# Mutating a minibinder against a bacterial S23 ribosomal protein

The target, bacterial S23 ribosomal protein: MFYKDLDVYKKSIDFVVDIYKTTESFPESEKFGLISQLRRAAVSLPSNLAEGSGRNGRKELINFLHLARGSLFEIGTQLEISHRLRFVSQENYAKLEERRATIQRMMNALISSLRKKGENND

The starting binder, 86 residues long: SDEEEEAENKKNIKNLAGALEEYKLVKKVYRNAKKKGGKKEVVYTLKKQVKKVRKDIIELIKKLIKAGKLNADEQALVDEVAAEVA

Modelled complex:
Amino acid sequence: MFYKDLDVYKKSIDFVVDIYKTTESFPESEKFGLISQLRRAAVSLPSNLAEGSGRNGRKELINFLHLARGSLFEIGTQLEISHRLRFVSQENYAKLEERRATIQRMMNALISSLRKKGENND
Amino acid sequence: SDEEEEAENKKNIKNLAGALEEYKLVKKVYRNAKKKGGKKEVVYTLKKQVKKVRKDIIELIKKLIKAGKLNADEQALVDEVAAEVA
Repeated sequence: MFYKDLDVYKKSIDFVVDIYKTTESFPESEKFGLISQLRRAAVSLPSNLAEGSGRNGRKELINFLHLARGSLFEIGTQLEISHRLRFVSQENYAKLEERRATIQRMMNALISSLRKKGENND
Repeated sequence: SDEEEEAENKKNIKNLAGALEEYKLVKKVYRNAKKKGGKKEVVYTLKKQVKKVRKDIIELIKKLIKAGKLNADEQALVDEVAAEVA
């Protein structure tokens, strides 16, 4: 059921690339700190989406979508910290946050749709 | 001091574990993007990141071996990671 939200997967992949490119300019001292944390959170997002897409069980799919959404919240916090530390410009931070929010809205809609489907069928 | 060296080794082990996790994830993301015919520029960027993370892991492994104070469990982890990125 990873349905037409193949778009959310494709947007998540593009977002991973955005995060890798953005963190290239971070200080070397953050290589295993913010750089590593941001990159791991970013790659976890499409990984959980792919894992959930193969599930037949509605509850299992929703669980993986919650994990993916958790990664989005983690990225949001880490981007804000990075911006406050001046590692990311205001302009780039705004772009990244809008892309993160778009993916989050798509995720929320998918989770909501799956929950309504279960309520109607139960 | 011995306490400082032990703390640095524990830090490097933690960093190695994190880097290995990133490597596995970004490699999986790369392979999926390549198989699905993703945009060339995106696929190339992911490929470069896989190589960069692998290089970082190798550098961490070299630091841990040079320190020369790995217990058996730490040495087993280093060996496993080295095989994974080989």

The site was a mostly helical surface. From binder helix 1, E21 and E22 met target R40, while L25 and V26 covered target V43. Helix 2 ran past target V17, Y20 and K31, and both helices touched F32 in a target loop.

All structures and binding effects here were computed, not measured, and may be mistaken. Each mutant was compared with the current lead, initially the starting binder.

## N15D

Binder N15, in helix 1, rested against target F32. Introducing N15D left the predicted affinity about the same, and the mutation was not kept. Aspartate still touched F32, suggesting that this contact tolerated a charged side chain of similar size.

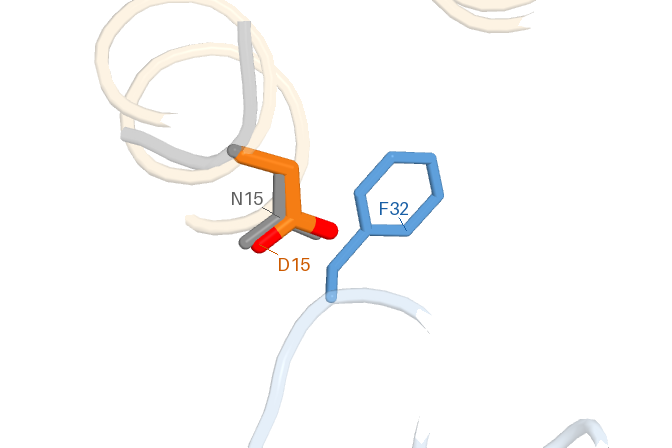
N15D beside target F32, with the old side chain gray, the new one orange and the target blue. The close-ups each come from a single predicted structure, whose polar contacts are dashed; the text counts only contacts that most of the models share.

## E22Q, K52Y and L60V

Binder E22 hydrogen-bonded to target Y20 and lay against R39 and R40. In helix 2, K52 grazed target R39 and L60 touched target F32. With E22Q, K52Y and L60V, the binder was predicted to bind far less tightly, so the lead stood. The mutant could not be placed reliably. Losing a negative charge beside two arginines may have mattered, but the three effects could not be separated.

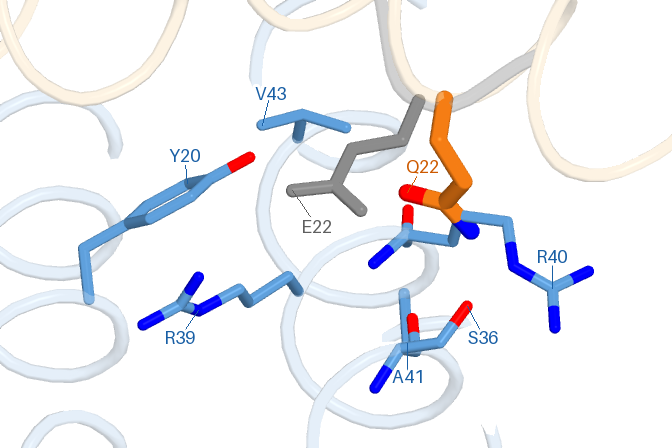
E22Q, overlaid on the earlier design's pose, near target Y20, R39 and R40.

## E22D

E22D alone shortened the side chain that reached target Y20, R39 and R40. Predicted binding deteriorated relative to the current lead, which was retained. No dependable pose emerged. Since aspartate kept the charge, glutamate's extra reach was probably important, perhaps for the hydrogen bond.

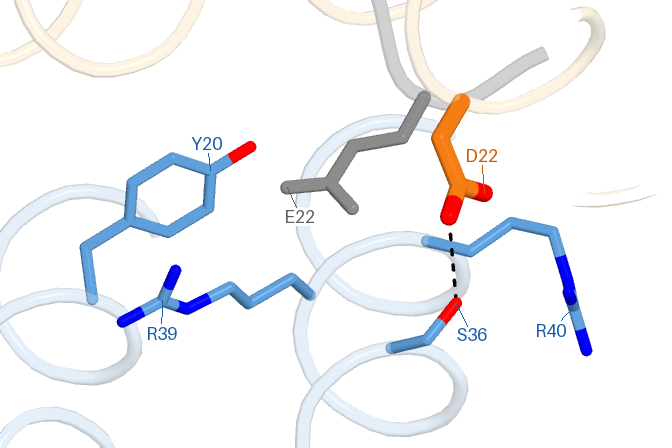
E22D with target Y20, S36, R39 and R40.

## E22R

E22R put a long, positive side chain at the same position beside target R39 and R40. It greatly weakened modelled binding and was discarded. Its contacts were uncertain, though repulsion from the arginines was plausible. Together with E22D, it suggested that this position needed both the length and the charge of glutamate.

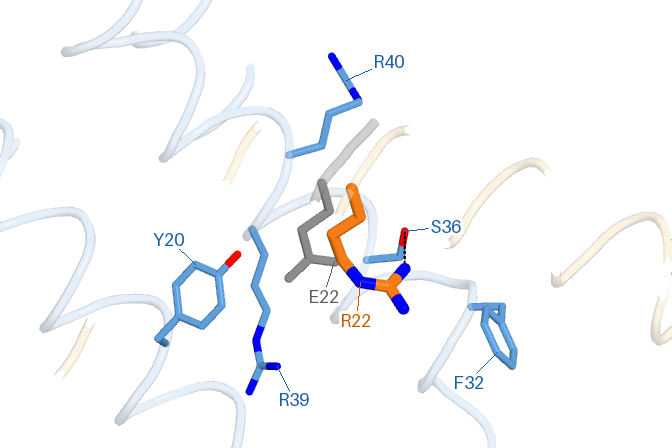
E22R among target Y20, F32, R39 and R40.

## L25F

Binder L25, in helix 1, sat against target V43. L25F was predicted to impair binding severely, and leucine stayed. The mutant had no well-defined placement. Both side chains were hydrophobic, so the likely problem was fitting a larger, rigid ring between the helices.

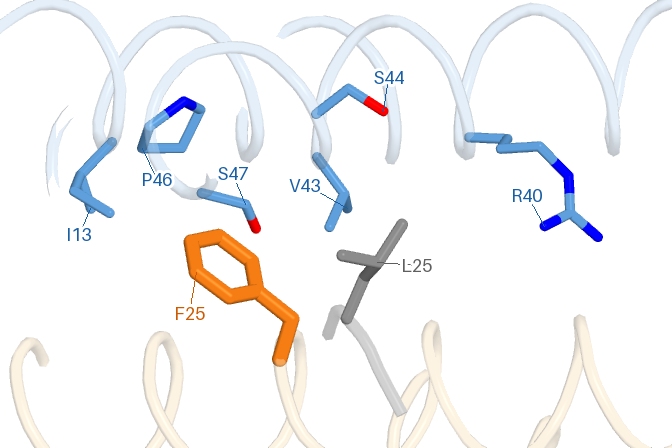
L25F near target R40, V43, S44 and S47.

## Q49V

Binder Q49, in helix 2, leaned on target Y20. Introducing Q49V left the computed affinity essentially unchanged, and the lead remained. Valine kept the Y20 contact, binder V29 gained one with target V43, and binder K52 came near the similarly charged target K31. Added packing and repulsion may have offset each other.

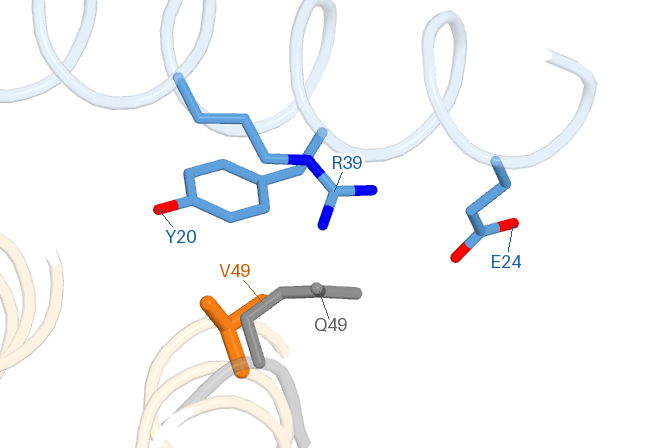
Q49V with target Y20, E24 and R39.

## Y44S

Binder Y44, in helix 2, had no consistent contact with the target. With Y44S, the binder appeared in the predictions to bind more tightly, and this mutant became the lead. Serine made no consistent contact either. Binder V29 now touched target V43, but that had also happened with Q49V without benefit, so the contacts did not explain the gain.

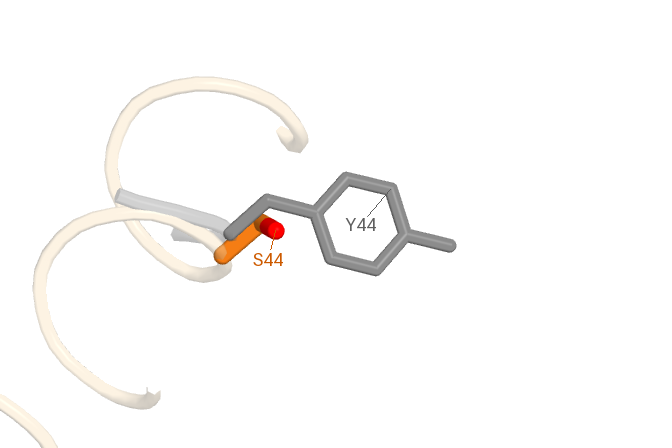
Y44S, with no target residue near enough to be drawn.

## G38H

G38 lay in the loop between binder helices 1 and 2, without a stable target contact. With G38H, predicted binding improved over the current lead, and the mutation was carried forward. Histidine hydrogen-bonded to the backbone of target K10 and nestled against K10 and I13. Its compact, polar ring probably anchored the loop by supplying both packing and a hydrogen bond.

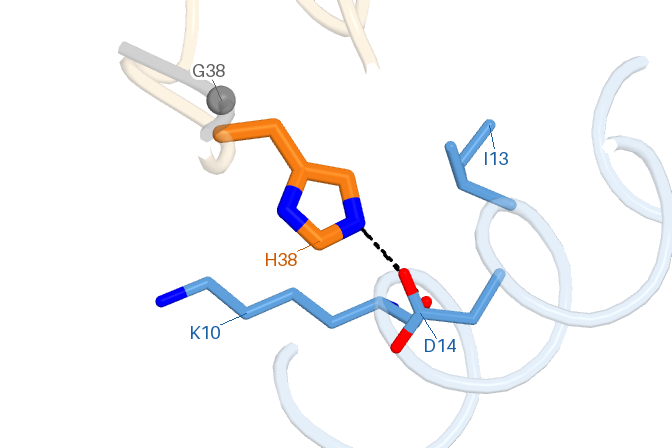
G38H beside target K10, I13 and D14.

## G18W, H38Y and L60W

Binder G18, in helix 1, just brushed target R40, while H38 engaged target K10 and I13, and L60 met target F32. Combining G18W, H38Y and L60W sharply weakened modelled binding, and none was kept. No trustworthy pose was found. Crowding by the larger rings or loss of the histidine hydrogen bond could have contributed, but no single mutation could be blamed.

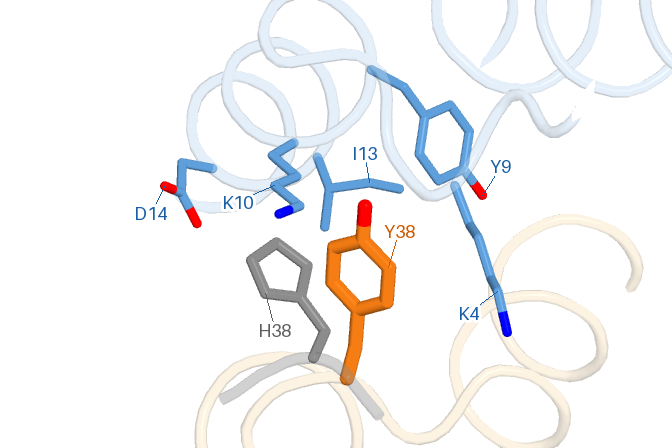
H38Y near target Y9, K10, I13 and D14.

## N15W, V26F and T45V

Binder N15 touched target F32, V26 touched target Y20 and V43, and T45, in helix 2, touched target V17. Together, N15W, V26F and T45V were predicted to impair binding greatly, leaving the lead in place. The binding geometry was unresolved. The two new aromatic groups may have obstructed helix 1, although neither was tested alone.

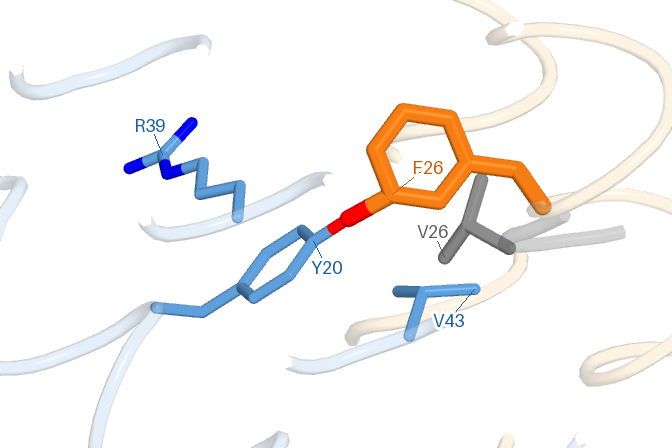
V26F with target Y20, R39 and V43.

## V26M

V26M lengthened the helix 1 side chain lying against target Y20 and V43. Introducing it decreased the predicted affinity, so valine was retained. Methionine kept target Y20 and reached V16, but lost V43. A short, branched side chain probably fitted this space better, which was also consistent with the mutant containing V26F.

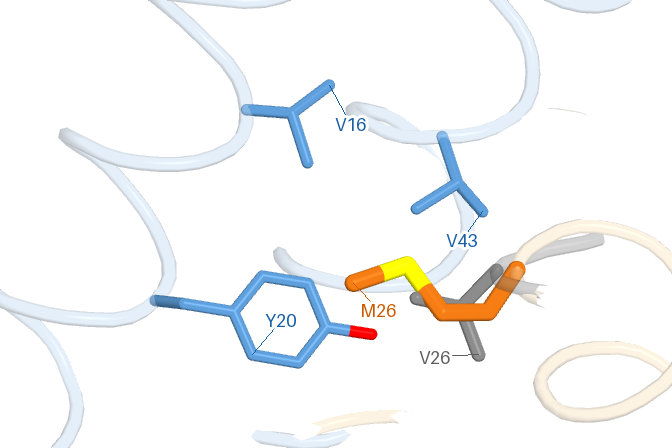
V26M among target V16, Y20 and V43.

## T45F

Binder T45 contacted only target V17. With T45F, the binder was expected to bind more tightly, and this mutant took over as lead. Phenylalanine spread across target V17, Y20 and K21, and a close approach between the positive charges of binder K52 and target R39 disappeared. The ring probably suited the broad nonpolar patch formed by a valine, a tyrosine ring and a lysine's carbon chain.

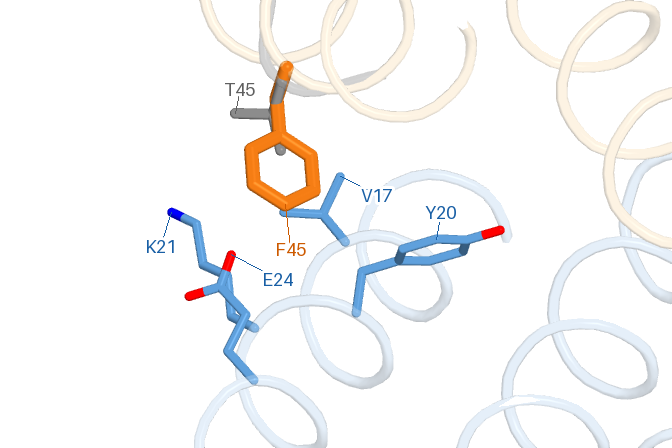
T45F beside target V17, Y20, K21 and E24.

## F45W

F45W further enlarged the ring covering target V17, Y20 and K21. Computed binding fell below that of the current lead, so F45 stayed. Tryptophan touched the same residues, apparently adding bulk without finding new partners. The three side chains compared here suggested a best fit near the size of phenylalanine.

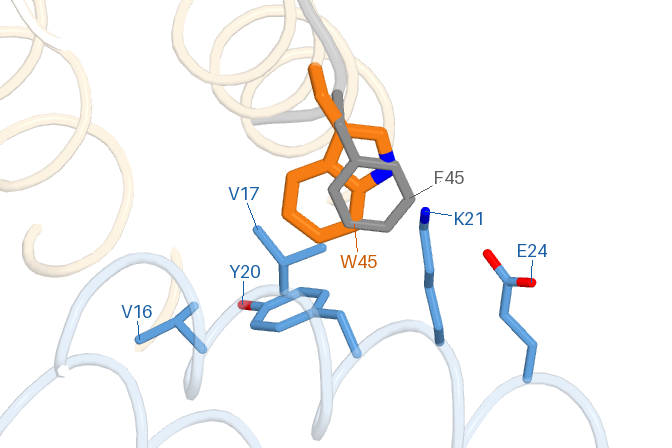
F45W near target V16, V17, Y20 and K21.

## V81A

Binder V81, in helix 3, had no lasting contact with the target. V81A made no appreciable difference to predicted binding, and the lead was unchanged. Alanine also stayed clear of the target, the likely reason that trimming this side chain mattered little.

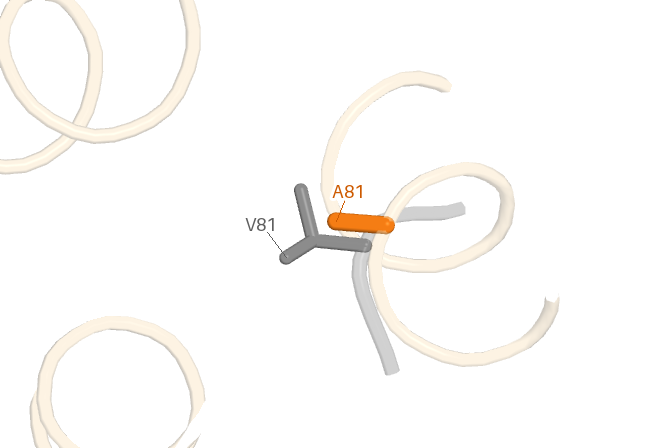
V81A, with no target residue within drawing range.

## A33S, K36V and V81A

Near the end of binder helix 1, A33 only skimmed target Y9, while K36, like V81 in helix 3, had no regular partner on the target. Introducing A33S, K36V and V81A increased the predicted affinity, and all three entered the lead.

S33 now met target I13, and V36 settled against target L6, Y9 and K10, while A81 remained outside the interface. Binder V29 also gained contact with target I13, and binder N32 with target Y9. Because V81A alone had been neutral, the gain probably came from extended packing along helix 1, though the shares of A33S and K36V were unknown.

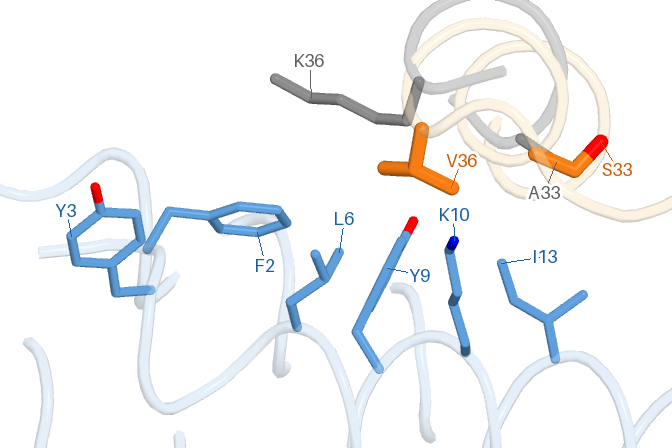
K36V and A33S with target L6, Y9, K10 and I13.

## L46F

Binder L46, in helix 2, rested on target V17. L46F weakened modelled binding and was not adopted. Phenylalanine reached target I13 and V16 as well as V17, but binder K28 lost its salt bridge to target E51, and binder V29 lost target I13 and P46. The ring probably gained its local contacts by displacing helix 1 from the target.

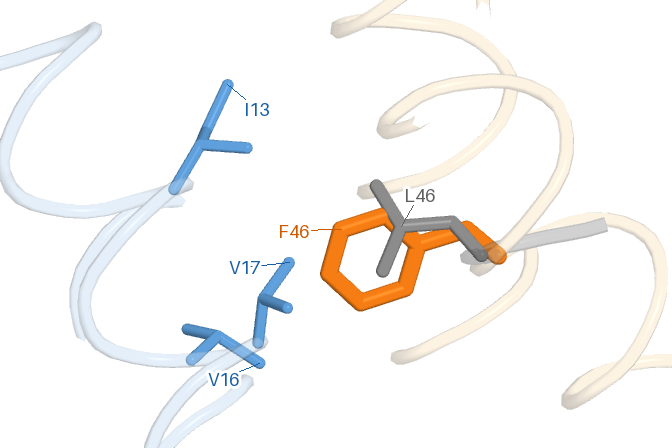
L46F beside target I13, V16 and V17.

## The best design and what the target favored

The best design carried A33S, K36V, G38H, Y44S, T45F and V81A. It had a confidently modelled interface and was predicted to bind far better than the start.

Its sequence: SDEEEEAENKKNIKNLAGALEEYKLVKKVYRNSKKVGHKKEVVSFLKKQVKKVRKDIIELIKKLIKAGKLNADEQALVDEAAAEVA

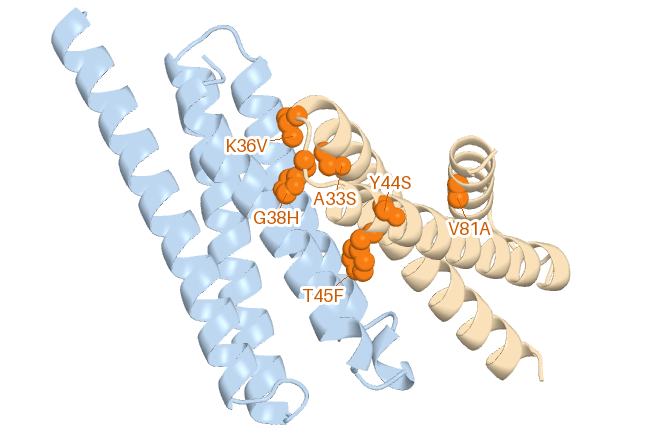
The final complex, with the target pale blue, the binder pale orange and the side chains that differ from the start as orange spheres.

The predictions favored glutamate at binder position 22, hydrogen-bonded to target Y20 beside R39 and R40. They favored branched aliphatic side chains at L25 and V26, against target V43, and at L46, against target V17. Position 45 did best with phenylalanine across target V17, Y20 and K21.

At one end of the site, they favored binder H38, which in the final complex hydrogen-bonded to target D14 and the K10 backbone. Nearby, the compact S33 and V36 were favored as a pair, covering target L6, Y9, K10 and I13. Salt bridges from binder E21, K28 and D56 to target R40, E51 and K31, respectively, also lined the interface, but those binder residues were never mutated.

The predictions argued against shortening E22 or reversing its charge, enlarging L25, V26 or L46, and going up to tryptophan at position 45. Added bulk helped where a small residue had left target surface within reach, and tended to hurt where leucine or valine already fitted.